# Side-chain replacements in a minibinder against a halobacterial polyketide cyclase

An arginine on a helix of the target, a polyketide cyclase from Halobacteria, marks the binding site, meeting both acidic and nonpolar side chains of a 93-residue minibinder. All structures are computed, and each effect on binding is a judgement drawn from a predicted interface, not a measurement.

Target sequence: MVDERLTDGVRIGQLLASELSGNEGRLRSLTLADADPDVEPTPDGALAYRVVRGGENDGDLVAEAYVQPDRLRIEFVVAPDAAADAAGEADLRVRPKAVRPPRTLVFVEDGAQVKRALPAFEAVVDAIGEEQ

Starting binder: SEEKGKKKFKKFIKKMKKFFIIGGKKNGKKMTSEELYKKIVEELSKYSPALAKKYKKAYKKYKKEGKDISFASFKFMFLMEVEDKGYKEVVKQ

Modelled complex:
Amino acid sequence: MVDERLTDGVRIGQLLASELSGNEGRLRSLTLADADPDVEPTPDGALAYRVVRGGENDGDLVAEAYVQPDRLRIEFVVAPDAAADAAGEADLRVRPKAVRPPRTLVFVEDGAQVKRALPAFEAVVDAIGEEQ
Amino acid sequence: SEEKGKKKFKKFIKKMKKFFIIGGKKNGKKMTSEELYKKIVEELSKYSPALAKKYKKAYKKYKKEGKDISFASFKFMFLMEVEDKGYKEVVKQ
């Protein structure tokens, strides 16, 4: 049973990594890259892993996961509007990042929210797959 | 000694977290849930046969009762309970 009181950012990030790497459904095309199993959280967020579509070495970047002491920050680098809509519908905290190209920030603030972040990844995967 | 036991336990936890973060691979591809389960049991058995037995029992209960929990969540939460309590307390339950 998922511990809904899990607020350790590193453990939240590890739980999401486990959900993505073990996904046999709609997210099966996503893999982790540059994973740092020894990552230490920072207030600004330390990079824990990247999420790519396709192979680990030649896949396209979808998102980056940064760990803070008490939360995970996901930065979606493709389909930012789709990510924002899906994460917002799942009642996650969402913020734009005004860079070029723009990114959507999604925060996962406890272990119970990890599964609620999966729809954002699904929306992004669907959006990329619609591009020809 | 207790110090050697604690160091061995920390190494074990770190190794198991690698399987969960990286997702376990066979020939460069994601392991299936079945393949990963077998690998987890193998690694637990090397560390503590009693812990492996406990994991197997927990897995059977999960398959029967845990329909709202993914395998990914199940295995992660088991490992974190072992990390938090220590394997001796987990096997006592």

Each step alters the working design, the best binder so far, and its replacements carry forward only where stated.

## 1. I22F and F76M

Binder Ile22, in a loop, grazes target Ser21, while Phe76 on binder helix 4 rests against target Arg11, Gln14 and Leu15. Together the replacements are predicted to boost binding, and both are kept. Phe22 reaches target Leu32 and Ala35, and Met76 lies against target Gln14, Leu15 and Ser18. Added nonpolar contact probably helps, though neither replacement is tested alone here.

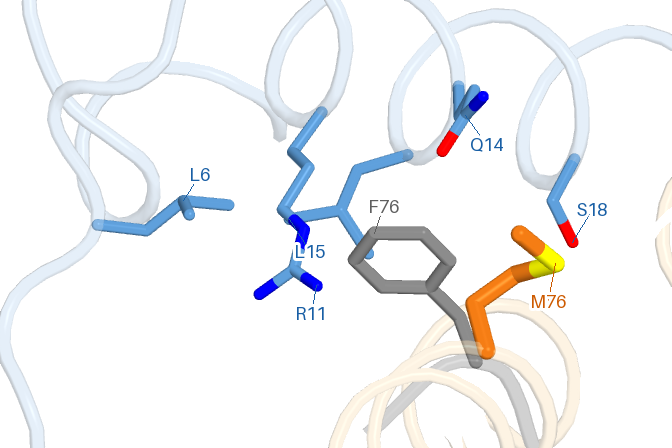
F76M beside target Arg11, Gln14, Leu15 and Ser18, with the old side chain gray, the new one orange and target residues blue. Each close-up shows one of several predicted models, with close polar atoms joined by dashes; only those that persist from model to model count as bonds in the text.

## 2. L36K and G66E

Neither Leu36 in binder helix 2 nor loop residue Gly66 contacts the target consistently. Predicted binding is essentially unchanged, and the working design stands. Lys36 only brushes target Ser21 and Gly22, and Glu66 finds no partner, suggesting that both positions are peripheral.

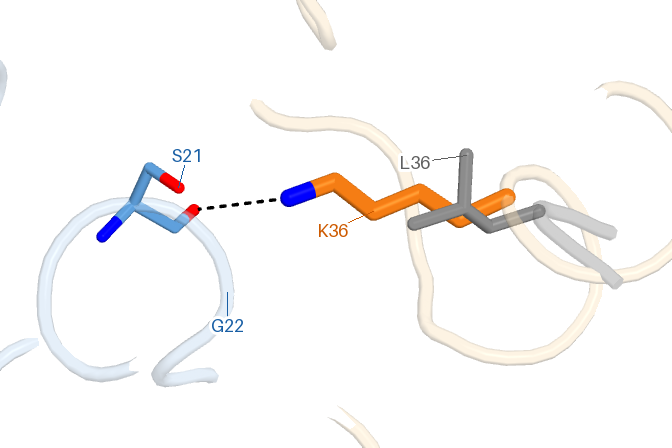
L36K near target Ser21 and Gly22.

## 3. A72N and M77Y

On binder helix 4, Ala72 sits against target Ser18 and Glu19, and Met77 just reaches target Met1. The modelled interaction gets stronger, so both replacements enter the working design. Asn72 adds packing and a hydrogen bond to the backbone of target Gly22, while Tyr77 covers target Leu15. Either addition could explain the gain.

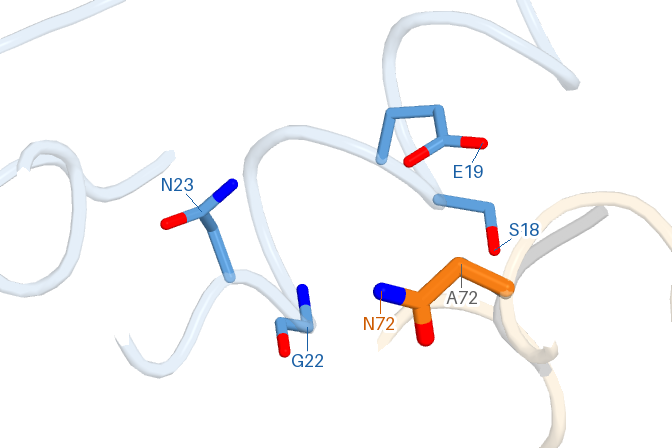
A72N with target Ser18, Glu19, Gly22 and Asn23.

## 4. F22Y and N72T

Binder Phe22 contacts target Leu32 and Ala35, and binder Asn72 bonds to target Gly22. Predicted binding is much weaker with this pair. Tyr22 adds contact with target Pro37, while Thr72 trades the Gly22 bond for one to target Glu19. The cost may come from that trade or from placing a hydroxyl in a nonpolar patch.

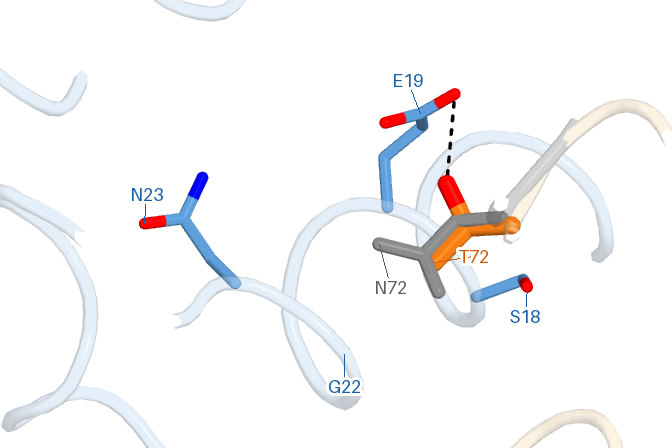
N72T with target Ser18, Glu19, Gly22 and Asn23.

## 5. I21L and S33D

Ile21 on binder helix 1 nestles against target Gln14, Ala17 and Ser18, and the backbone of binder Ser33 bonds to target Glu24. The replacements are expected to reduce affinity. Of its former partners, position 21 retains only Ala17, and Asp33 brings a negative charge close to Glu24. Poorer fit and repulsion are both plausible causes.

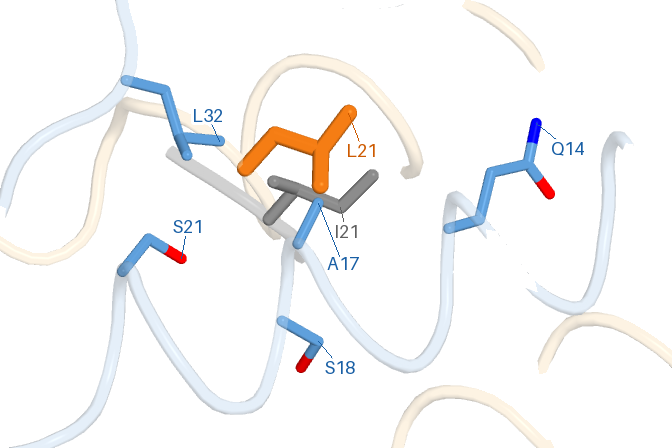
I21L among target Gln14, Ala17, Ser18 and Ser21.

## 6. F20H and T32Y

Binder Phe20 skims target Ser18, while binder loop residue Thr32 holds target Glu24 through packing and a backbone hydrogen bond. This step is predicted to destabilize the complex greatly. His20 makes no stable contact, Tyr32 loses the hydrogen bond, and nearby binder Lys30 sheds some contacts, which suggests a displaced loop.

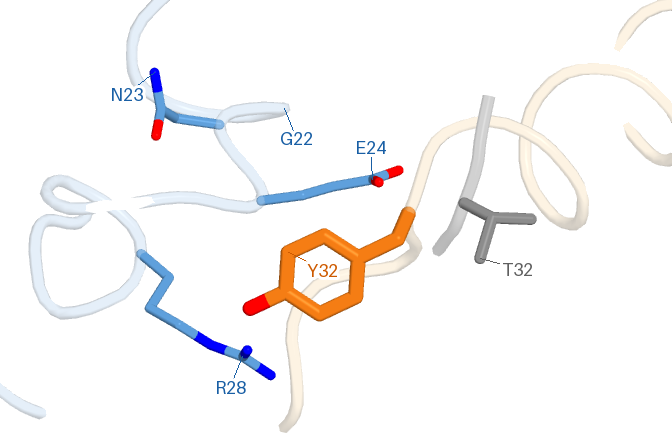
T32Y near target Gly22, Asn23, Glu24 and Arg28.

## 7. K30A and D84N

Binder loop residue Lys30 bonds to the target backbone at Leu20, Asn23, Arg28 and Leu30, and Asp84 on binder helix 4 forms a salt bridge with target Arg11. The modelled interaction gets far weaker. Ala30 touches only target Glu24, and Asn84 keeps a hydrogen bond to Arg11. Losing the charge pair may matter, but this step cannot separate the two effects.

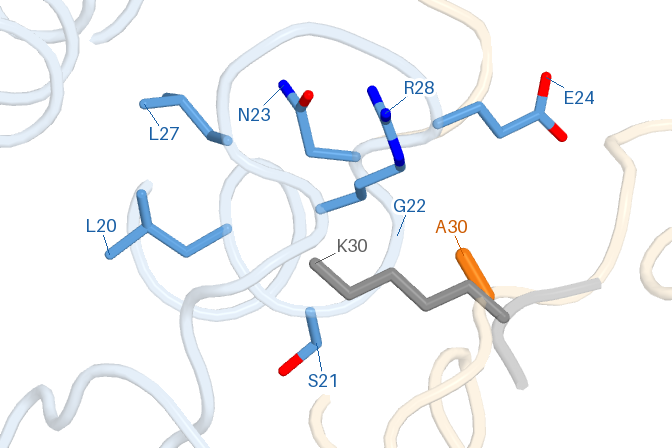
K30A beside target Leu20, Asn23, Glu24 and Arg28.

## 8. K25Y and N72Y

Binder loop residue Lys25 pairs with target Glu56, and binder Asn72 fits against target Ser18, Glu19 and Gly22. The two tyrosines are predicted to diminish binding sharply. Tyr25 exchanges the salt bridge for contact with target Ser21 and Thr31, while Tyr72 keeps the same partners. Lost charge or excess bulk may be responsible.

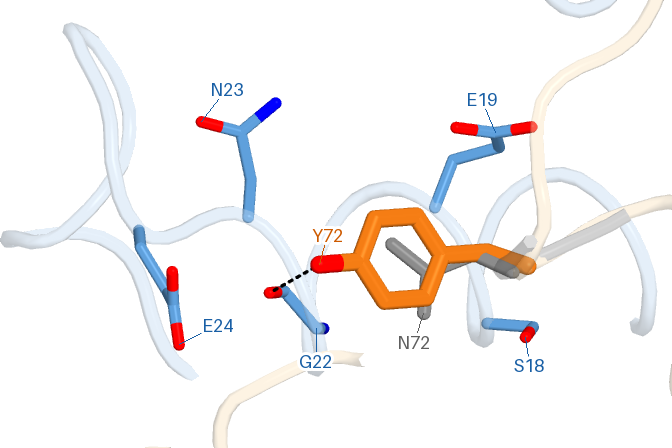
N72Y with target Ser18, Glu19, Gly22 and Glu24.

## 9. K30S and D68S

Binder Lys30 bonds to the target backbone, and binder loop residue Asp68 uses its own backbone to bond to target Lys115. Expected affinity stays about level, and neither replacement is kept. Ser68 preserves its bond, while Ser30 merely grazes target Glu24. The lysine's network thus seems dispensable, pointing to D84N as the likelier cause in step 7.

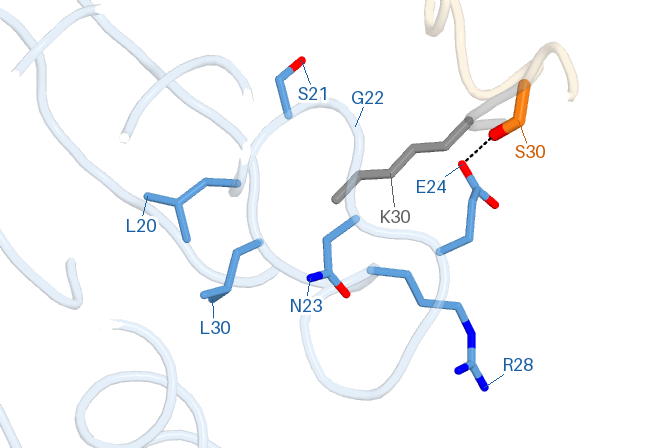
K30S beside target Leu20, Asn23, Glu24, Arg28 and Leu30.

## 10. F19E and Y55F

Phe19 and Tyr55, on binder helices 1 and 3, have no lasting contact with the target. The pair is predicted to stabilize the complex and joins the working design. Neither new residue engages the target, but binder Phe22 now also reaches target Ala17, Pro37 and Tyr49. The effect may be indirect, through a shift in how the binder sits.

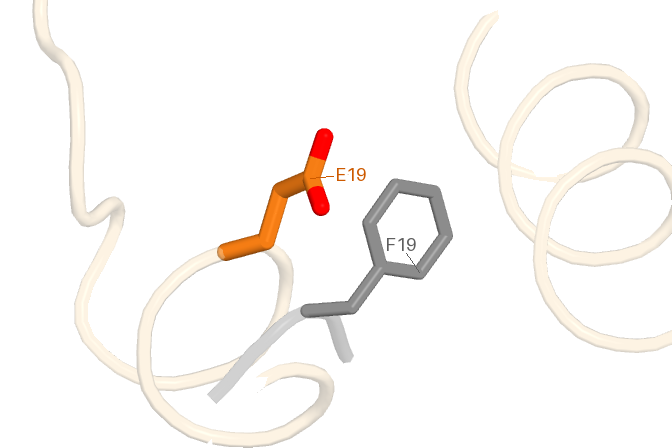
F19E, with no target residue near enough to be drawn.

## 11. F74Y and K75G

On binder helix 4, Phe74 touches target Met1 and Lys75 leans on target Ser18. Predicted binding is far weaker after these replacements. Both positions lose their contacts, and glycine may also loosen the helix.

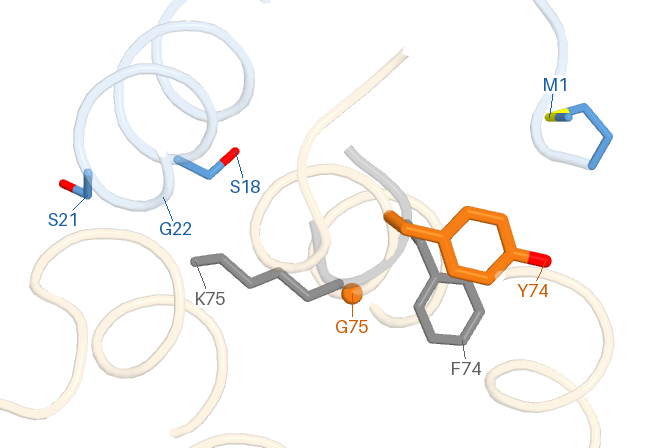
K75G and F74Y with target Met1, Ser18, Ser21 and Gly22.

## 12. F22I and N72A

Binder Phe22 now lies among target Gln14, Ala17, Leu32, Ala35, Pro37 and Tyr49, while binder Asn72 bonds to target Gly22. Restoring both starting residues is expected to reduce affinity substantially. Ile22 only skims target Ser21 and Ala35, and Ala72 loses Gly22. The smaller side chains probably leave both sites underfilled.

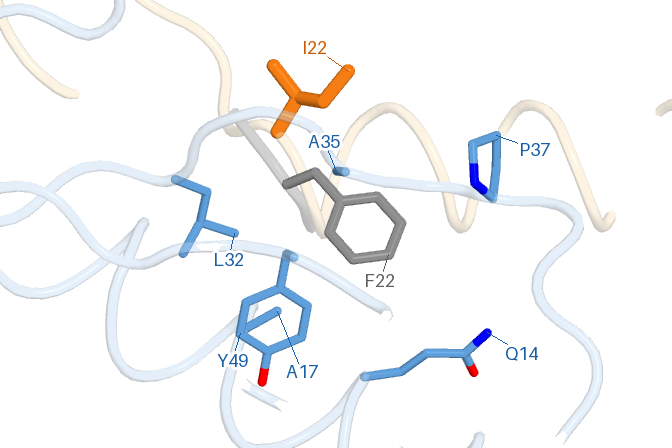
F22I among target Ala17, Leu32, Ala35, Pro37 and Tyr49.

## 13. K30R and D84W

Binder Lys30 engages the target backbone, and binder Asp84 pairs with target Arg11. The modelled interaction gets much weaker. Arg30 maintains a similar network, whereas Trp84 hardly reaches Arg11. As in step 7, the missing salt bridge is the likelier explanation.

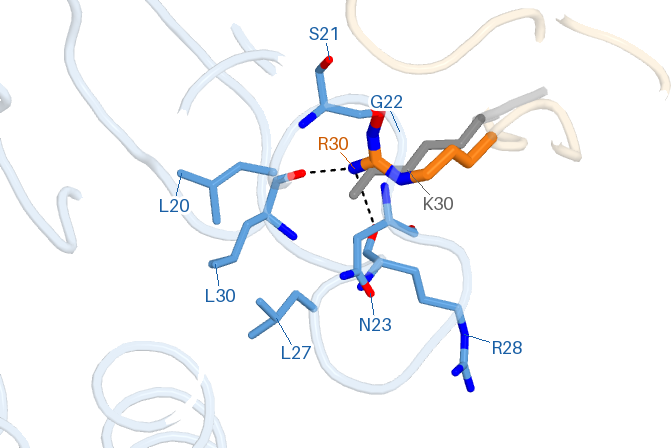
K30R beside target Ser21, Asn23, Arg28 and Leu30.

## 14. I21F and M31Y

Binder Ile21 lies against target Gln14, Ala17 and Ser18, and binder loop residue Met31 brushes target Glu24. These replacements are predicted to diminish binding greatly. Tyr31 remains marginal, but Phe21 loses the packing, and neighbouring Phe22 parts from target Leu32, Ala35 and Tyr49. A ring at position 21 may be too bulky to seat.

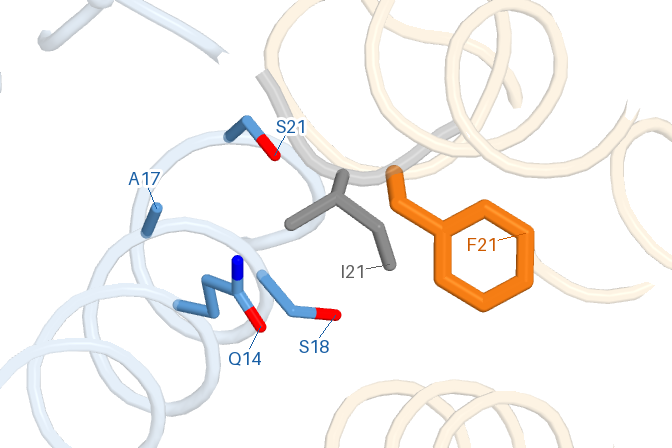
I21F with target Gln14, Ala17, Ser18 and Ser21.

## 15. N72S and K75L

Binder Asn72 and Lys75 both touch target Ser18, with Asn72 extending to target Glu19 and Gly22. Here predicted binding is weaker. Ser72 keeps only its packing against Ser18, and Leu75 has no consistent partner. Serine is probably too short to bridge to Gly22, though either replacement could contribute.

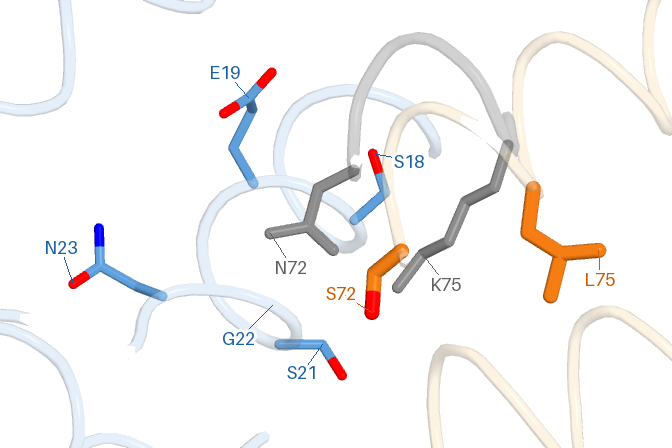
N72S and K75L with target Ser18, Glu19, Ser21 and Gly22.

## 16. F22I and Y77F

Binder Phe22 occupies the patch around target Leu32, and binder Tyr77 covers target Met1, Val2 and Leu15. The change is predicted to destabilize the complex severely. Phe77 retains those partners, whereas Ile22 makes only glancing contacts. As in step 12, losing the ring at position 22 is a likely cause.

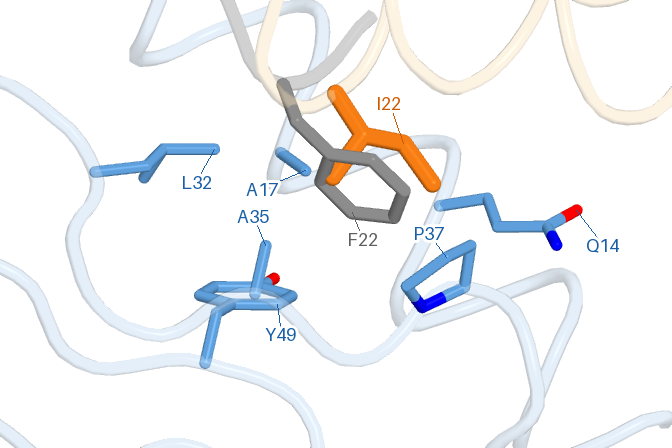
F22I against target Gln14, Ala17, Leu32, Ala35 and Tyr49.

## 17. I21Y and M80R

Binder Ile21 contacts target Gln14, Ala17 and Ser18, while Met80 on binder helix 4 meets target Leu6, Arg11 and Leu15. Predicted binding is far weaker. The binder cannot be placed reliably, so contacts offer no explanation. Crowding by Tyr21 and repulsion between Arg80 and target Arg11 are possibilities.

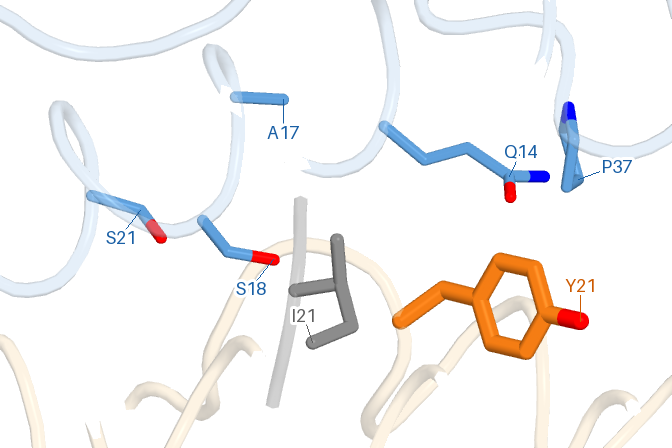
I21Y with target Gln14, Ala17, Ser18, Ser21 and Pro37.

## The final design and what the target favors

The best design is the one from step 10, carrying F19E, I22F, Y55F, A72N, F76M and M77Y. Its interface is confidently modelled, and its predicted binding is far stronger than that of the starting binder.

Final binder: SEEKGKKKFKKFIKKMKKEFIFGGKKNGKKMTSEELYKKIVEELSKYSPALAKKFKKAYKKYKKEGKDISFNSFKMYFLMEVEDKGYKEVVKQ

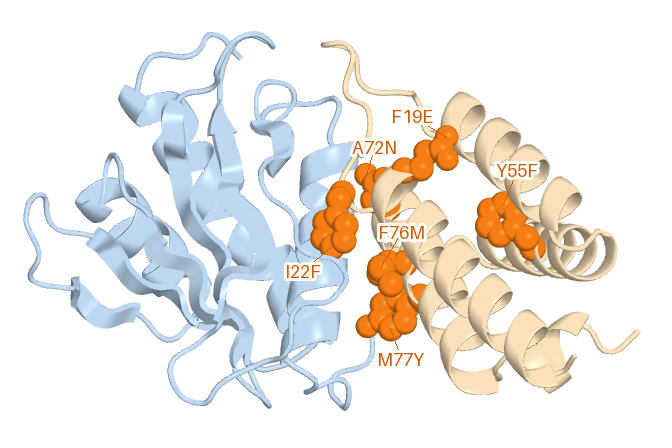
The final complex, with the target pale blue, the binder pale orange and side chains that differ from the start as orange spheres.

Because replacements come in pairs, preferences at single positions are inferences. The predictions favor phenylalanine at binder position 22, in the patch formed by target Leu32, Ala35, Pro37 and Tyr49, with isoleucine beside it at 21. Along binder helix 4, they favor asparagine at 72 to reach the backbone of target Gly22, and largely nonpolar side chains at 76, 77 and 80 around target Leu15. They also favor an acid at 84, which joins binder Glu83 in pairing with target Arg11. Binder Lys30 appears less important than its hydrogen bonds suggest.

On the binder, the predictions argue against rings at 21, isoleucine at 22, glycine at 75, disturbing the loop at Thr32, and removing the negative charge that faces target Arg11.